# A nanobody against a RelE/ParE toxin

A phenylalanine sits on a strand near the start of our target, beside two helices that mix hydrophobic and acidic side chains. The target is a type II toxin-antitoxin system RelE/ParE family toxin from Azospirillaceae, and the binder is a nanobody. Every structure and binding outcome here is computed, not measured.

Target: MIRQLSFSPDALTEIENAQDWYESFSGNVGARFITAYEKLLTRIASHPQHFPILYSNIHRARIHGFPYFFLFRPTDHIIQILAFFHTSQDPARWHGPRFGSS

Starting nanobody: QVQLQESGGGLVQPGGSLRLSCAASGSFHIIIQLGWYRQDPGKGRELVALIQLAAPTEYAGSVKGRFTISRDNAKNTVYLEMSSLKPEDTAVYYCNAVKLTSREGREDFWGQGTQVTVSS

Co-folded model of the target and the binder:
């Protein structure tokens, strides 16, 4: 059974900003970016345990062909998409209240 | 804002084929559903075909094997390929998109509809 995805407002904002950037660069690159992250989200929903645990119950999933990754928390019924970060961003951002860590 | 515009409807003989297009304009962020619905006069809209984020594509039983939904992200367009058309496929066809945004959450968008008429 494929678990339903739930997006935090922060993750939605981060995806929106990245997509806007790629679309402003090129409409074709923007379309490839959308296709890439939708494929990854399908894999996350189907096989969340295929993605390495970063810490605790937080997993990291990198987009093929783009320098971005999701941070997500699978539960029994849903998968919480908590963040969408560029690989060059400060790792300190991988922690904080939205992740339930200090 | 997202705006949807359908095209490709018309009059066709039974057994014929049509391709409906739904062109989207505006900011096209996280799309969780893209679909085609149809409506007879005096009835509610019924699902015809649905593309879902991280879920299988769905078809109404009455159109399975005859209709195919697809999308082209580069053109921001959704298609419905209809073949082996029957008089009961006569309806107004509506394109629907559902997106998620950080500000508004879930938003539904509908096109104006395009008439498909299959004459017997």
């Amino acid at each position: 059974m494929i678990r339903q995805l739930s997006f935090s407002p922060d993750a939605l904002t981060e995806i929106e900003n990245a997509q806007d950037w790629y679309e402003s660069f090129s409409g074709n690159v923007g379309a490839r970016f959308i296709t890439a992250y939708e494929k990854l989200l399908t894999r996350i929903a189907s096989h969340p345990q295929h993605f390495p645990i970063l810490y605790s119950n937080i997993h990291r999933a990198r987009i093929h062909g783009f320098p971005y990754f999701f941070l997500f928390r699978p539960t029994d019924h849903i998968i919480q998409i908590l963040a969408f970060f560029h690989t060059s961003q400060d790792p300190a951002r991988w922690h904080g209240p939205r992740f339930g860590s200090s | 804002q997202v705006q949807l515009q359908e095209s490709g409807g018309g009059l066709v003989q039974p057994g014929g084929s049509l391709r409906l297009s739904c062109a989207a304009s505006g900011s096209f962020h996280i799309i969780i559903q893209l679909g085609w619905y149809r409506q007879d006069p005096g009835k509610g809209r019924e699902l015809v075909a649905l593309i879902q984020l991280a879920a299988p594509t769905e078809y109404a039983g009455s159109v399975k094997g005859r209709f195919t939904i697809s999308r082209d992200n580069a053109k921001n367009t959704v298609y419905l390929e209809m073949s082996s058309l029957k008089p009961e496929d006569t309806a107004v066809y509506y394109c629907n998109a559902v997106k998620l945004t950080s500000r508004e959450g879930r938003e539904d968008f509908w096109g104006q509809g395009t008439q498909v008429t299959v004459s017997s």

That phenylalanine is the target's F7. Numbering runs sequentially along each chain, with no antibody scheme. In each round, a script edits the working design, the best nanobody so far. Edited residues are always the binder's, and the residues they touch are the target's.

## Either side of F7

Round 1 pairs A55M, at a CDR2 position with no steady contact, with L100G in CDR3, where leucine packs on the target's F7 and L12. The variant scores far below the working design. M55 reaches I2, but G100 holds nothing, and the binder's S102 loses its hydrogen bond to T13. Removing the leucine probably uncovers a hydrophobic patch and loosens the loop.

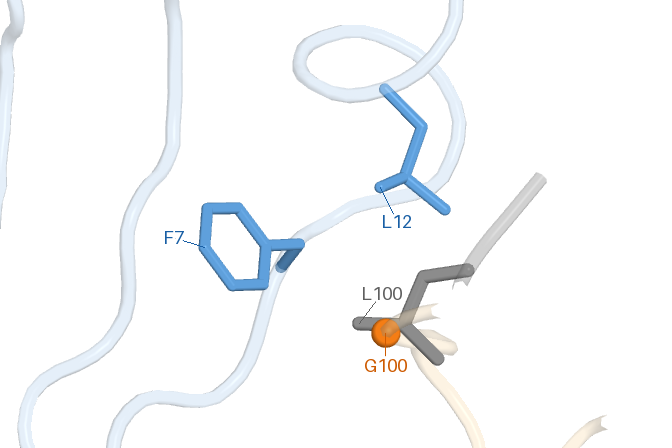
L100G beside target F7 and L12, with the old side chain gray, the new one orange and target residues blue. Here and below, any dashes link polar atoms that lie close in one sampled model; the discussion ignores those that don't recur across predictions.

Round 2 tries S27G in CDR1, where serine grazes D20, and L53Y in CDR2, where leucine rests on F7, E38 and L41. Predicted affinity is far lower. No reliable pose emerges, so we can only suspect that tyrosine is too bulky here.

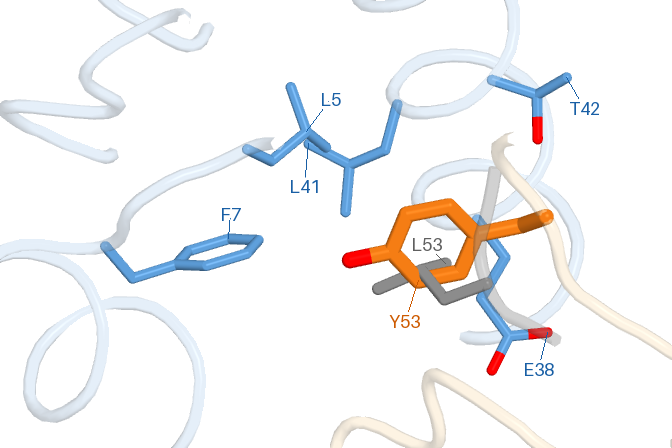
L53Y with target L5, F7, E38, L41 and T42.

## CDR3 and the helix carrying E16

Round 3 combines S27G, T101I and S102G. S27 brushes D20, and T101 brushes L12 and E16. S102 does more, packing on L12 and T13 and hydrogen-bonding to T13 and E16. These edits are predicted to impair binding severely. G27 and I101 make no steady contact, and G102 merely skims L12. The lost hydrogen bonds are a likely cause.

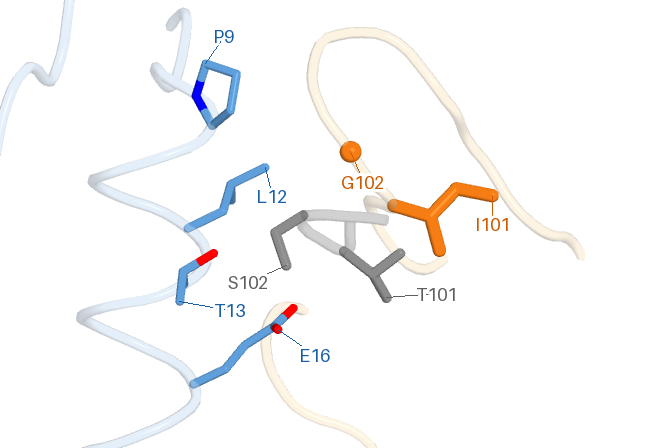
S102G and T101I with target P9, L12, T13 and E16.

In round 4, L100N replaces the leucine on F7 and L12, and T101A shortens its lightly touching neighbor. The result is inferior by the score. N100 keeps L12 but loses F7, and the binder's S102 drops its bond to T13. A polar amide is probably a poor partner for an aromatic ring.

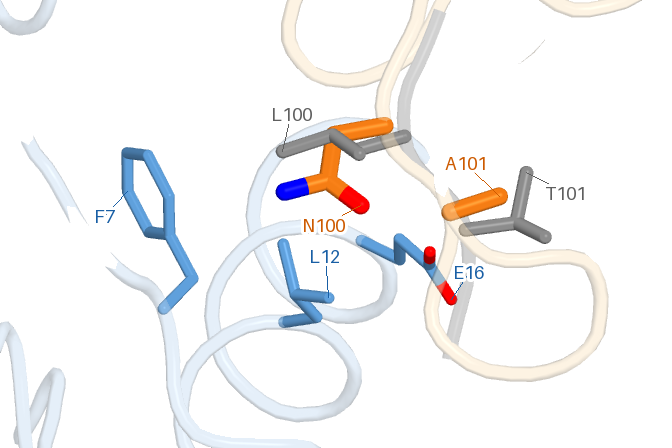
L100N and T101A with target F7, L12 and E16.

Round 5 brings T101S, again at the fringe of L12 and E16, and D108S, at a CDR3 position with no steady contact. This pair scores above the working design, and both edits carry forward. The contacts are essentially unchanged and do not explain the gain.

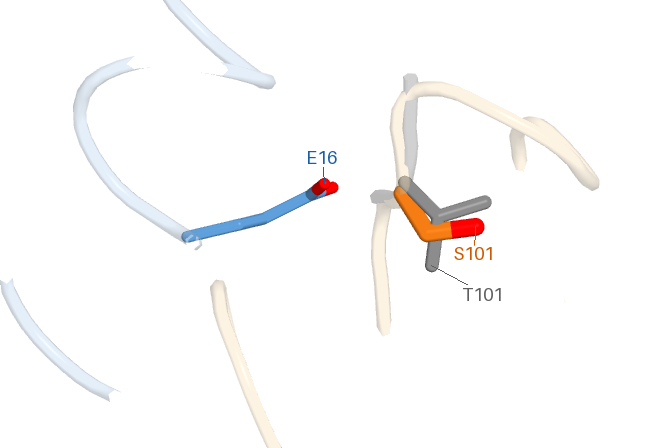
T101S near target E16.

## Across the three loops

Round 6 makes four edits: H29N, A54W, P56I and S101R. H29, in CDR1, packs on E16 and D20, hydrogen-bonds to D20, and bonds to Y37 through its backbone. A54 touches L5, P56 touches I2, and S101 grazes L12 and E16. Predicted affinity falls steeply. W54 spreads over L5, F7 and A45, I56 stays on I2, and R101 forms a salt bridge with E16. But N29 loses its hydrogen bonds, and the binder's L53 leaves F7 and L41, perhaps displaced by the tryptophan.

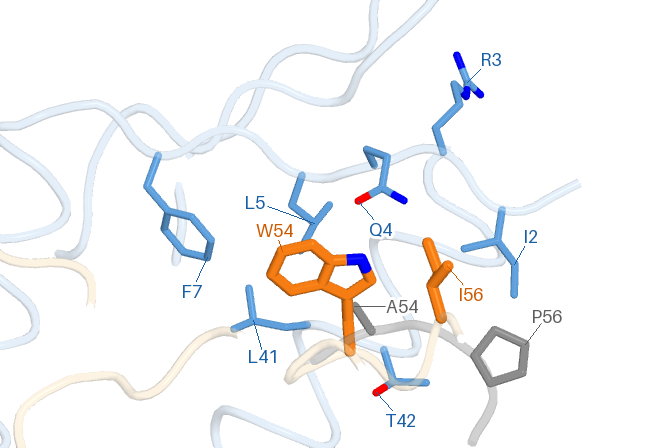
A54W and P56I with target I2, L5, F7, L41 and nearby residues.

Round 7 puts L100N, at the contact with F7 and L12, together with S102L, at the serine bonded to T13 and E16. The variant lands far below the working design by the score. N100 again misses F7, while L102 packs on P9 and L12 without hydrogen bonds. The drop exceeds that of round 4, suggesting that packing cannot replace those bonds.

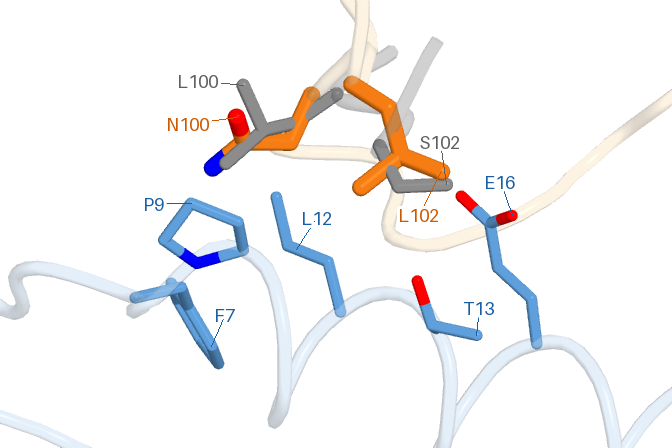
S102L and L100N with target F7, P9, L12, T13 and E16.

## CDR1 and its neighbors

Round 8 stays within CDR1, with F28L, H29Y and I32L. F28 bonds to Q19 through its backbone, H29 lies on E16 and hydrogen-bonds to D20, and I32 has no steady partner. The set is predicted to improve binding and joins the working design. Y29 preserves the histidine's contacts, while L28 only brushes Q19 and L32 stays clear. The binder's I30 trades L12 for F7 and Y37, and A54 and P56 loosen their hold. Better seating of I30 may help, though no single edit can take the credit.

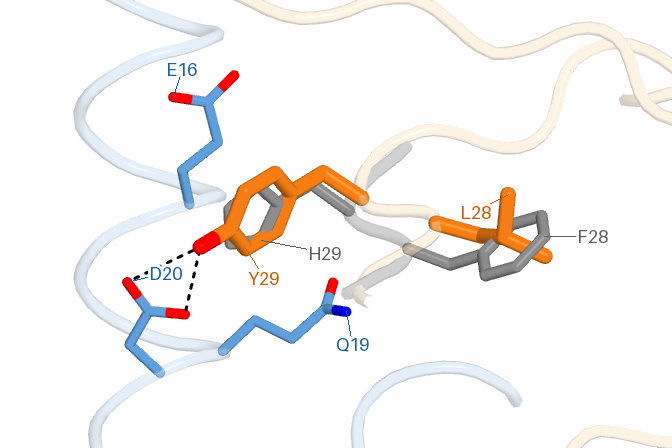
H29Y and F28L with target E16, Q19 and D20.

Round 9 tests L28Y, Y29N and A54L. L28 grazes Q19, Y29 bonds to D20 and Y37, and A54 sits loosely near L5 and A45. Predicted affinity is lower. Y28 gains Q19, E23 and I34, and L54 packs on L5 and A45. However, N29 keeps only E16, and the binder's L53 loses L41. Those losses seem to outweigh the added packing.

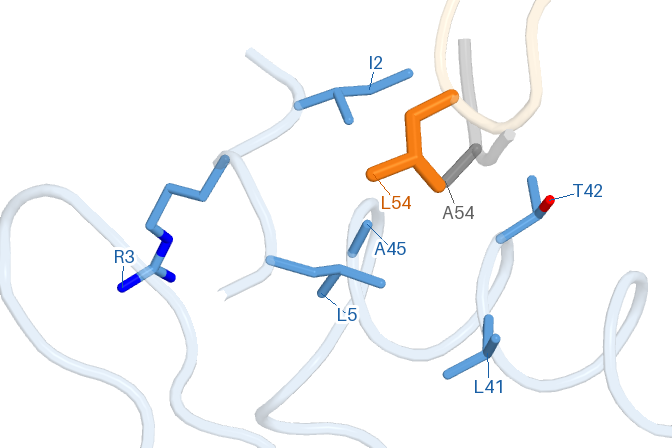
A54L with target I2, R3, L5, L41, T42 and A45.

Round 10 introduces I31V and Q33S in CDR1, with K99Q and R106E in CDR3. Only I31 touches the target, and only faintly, at E38. The variant is superior by the score, so we keep all four. The new side chains add no contacts, but the binder's S27 now hydrogen-bonds to E23, and the L28 backbone to Q19. The benefit may come indirectly, through loop shape.

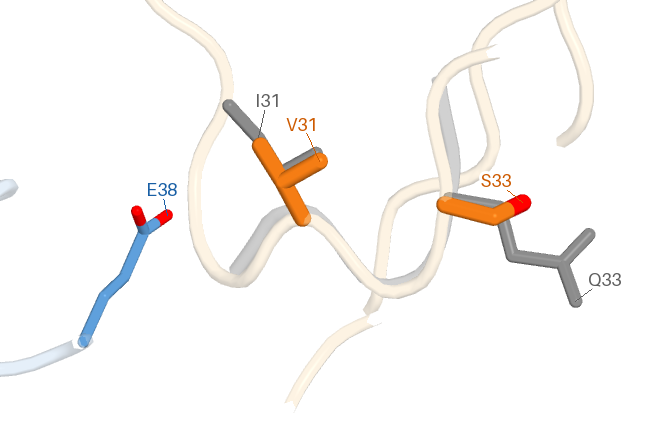
I31V and Q33S near target E38.

Round 11 consists of Y29F, V31I, P56T and S101N. Y29 packs on E16, Q19 and D20 and hydrogen-bonds to D20. The others make glancing contacts: V31 with E38, P56 with I2, and S101 with L12 and E16. This combination scores far below the working design. F29, lacking the hydroxyl, loses D20 and shifts toward L12 and I15. The salt bridge from the binder's framework R71 to E38 also disappears. The hydroxyl may help hold the whole pose, though it is not tested alone.

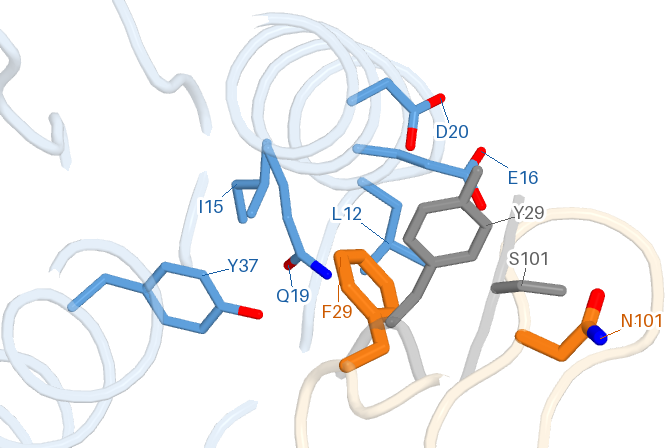
Y29F and S101N with target L12, I15, E16, Q19, D20 and Y37.

For round 12 we have S27F, Y29A, A55R and S101Y. S27 bonds to E23 and Y29 to D20, while A55 skims I2 and S101 skims L12 and E16. The edits are predicted to impair binding. F27 makes a backbone bond to Q19, A29 and Y101 pack on E16, and R55 brushes Q4. Both side-chain bonds to the acids are gone, which plausibly explains the decline.

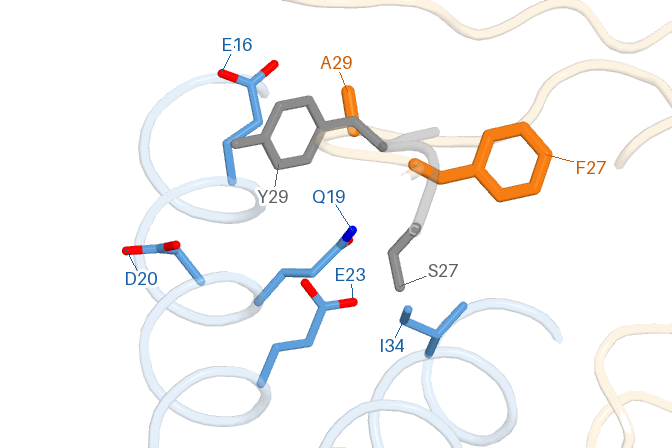
Y29A and S27F with target E16, Q19, D20, E23 and I34.

## The hydrophobic center and its polar rim

Round 13 couples I30E, where isoleucine packs on F7, I15 and Y37, with S102R, where serine touches L12 and bonds to E16. Predicted affinity is much lower, and the complex cannot be modelled with confidence. Burying a carboxylate among hydrophobic residues is the likelier problem, although the arginine may contribute.

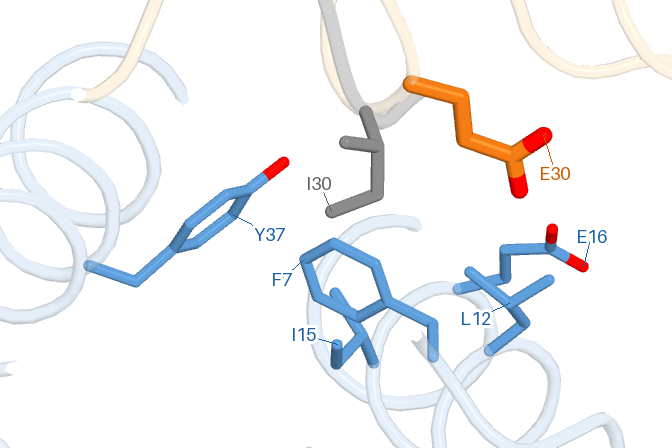
I30E, overlaid on the working design's pose, with target F7, L12, I15, E16 and Y37.

Round 14 applies S101R and S102T to the two serines by L12 and E16, the first barely in contact and the second hydrogen-bonded to E16. The variant scores level with the working design, which stays. R101 forms a salt bridge with E16, and T102 packs on P9 and bonds to T13 and E16. Threonine preserves the hydroxyl, while an exposed salt bridge may add little because water competes for both charges.

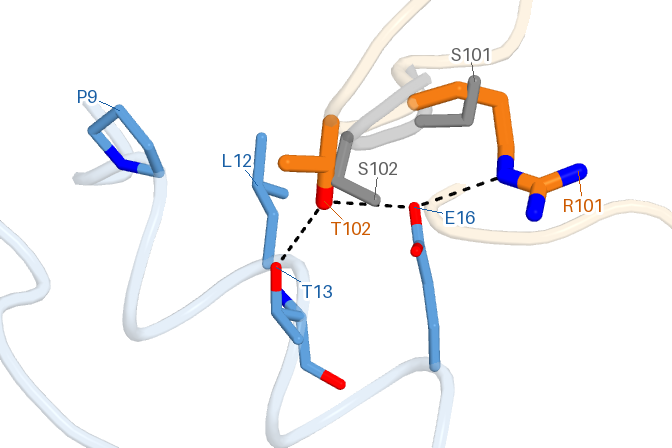
S102T and S101R with target P9, L12, T13 and E16.

Round 15 gathers L53D, A55H, P56A and S102T. L53 packs on L5, F7 and L41, A55 and P56 graze I2, and S102 bonds to E16. The outcome is far inferior by the score, with no dependable pose. Since T102 is tolerated in round 14, suspicion falls on CDR2, especially an aspartate facing hydrophobic residues near the target's acidic E38.

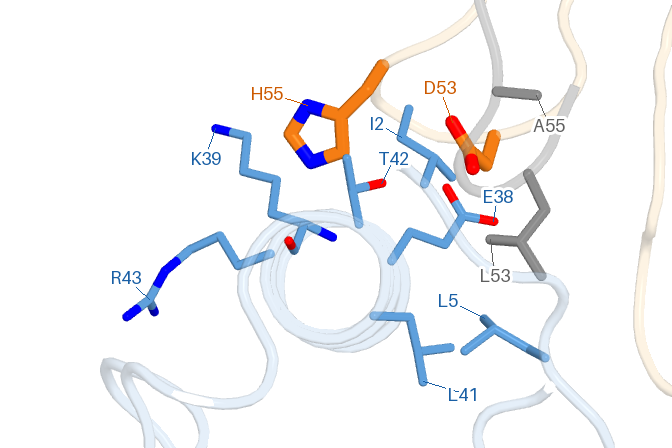
L53D and A55H, overlaid on the working design's pose, with target I2, L5, E38, L41 and nearby residues.

Round 16 offers S27R and S102K, replacing serines bonded to E23 and E16, respectively. Predicted affinity is about the same, and neither edit is adopted. R27 packs on E23 and I34 and forms a salt bridge with E23. K102 packs on P9, bonds to T13 and retains the backbone bond to E16, while the binder's I30 loses Y37. Gains and losses may roughly cancel.

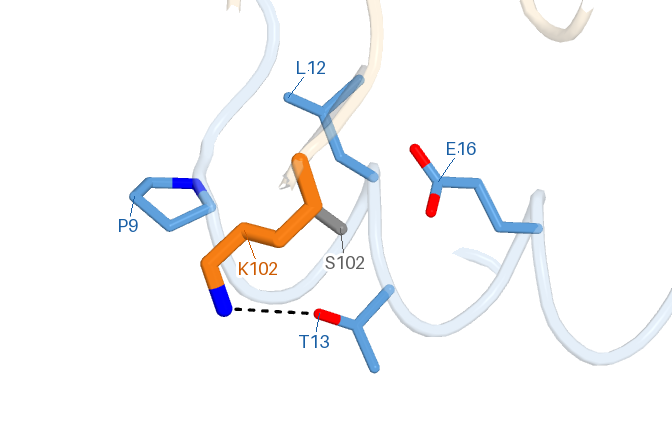
S102K with target P9, L12, T13 and E16.

## The whole interface

The best design comes from round 10 and carries F28L, H29Y, I31V, I32L, Q33S, K99Q, T101S, R106E and D108S. It scores far above the starting nanobody, with a confidently predicted interface.

Final nanobody: QVQLQESGGGLVQPGGSLRLSCAASGSLYIVLSLGWYRQDPGKGRELVALIQLAAPTEYAGSVKGRFTISRDNAKNTVYLEMSSLKPEDTAVYYCNAVQLSSREGEESFWGQGTQVTVSS

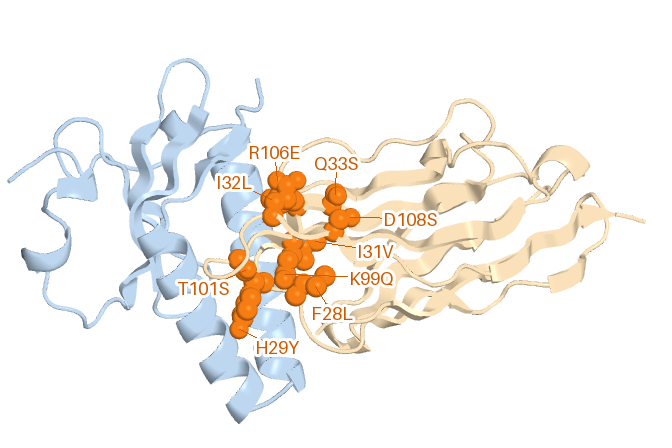
The final complex, with the target pale blue, the binder pale orange and side chains that differ from the start as orange spheres.

So what does this target want? The predictions favor aliphatic side chains around its F7: the binder's I30, which also meets I15 and Y37, L53, which meets L5 and L41, and L100, which meets L12.

Around that center, they favor polar partners. Binder position 29 does best with a ring that hydrogen-bonds to the target's D20, such as tyrosine or histidine. Position 102 suits serine, and tolerates threonine or lysine, all of which keep the backbone bond to E16. Position 27 reaches E23 with serine or arginine. The framework's R71 and N73, never edited, hold the target's E38 and T35.

Edits mostly come in groups, so the cautions are inferences. The predictions argue against acids at binder positions 30 and 53, bulk at 53 and 54, glycine or asparagine at 100, glycine or leucine at 102, and any edit that gives up the bond to the target's D20. Extra contacts at the rim bring no predicted gain here, whereas modest edits that preserve the central packing and its surrounding hydrogen bonds can.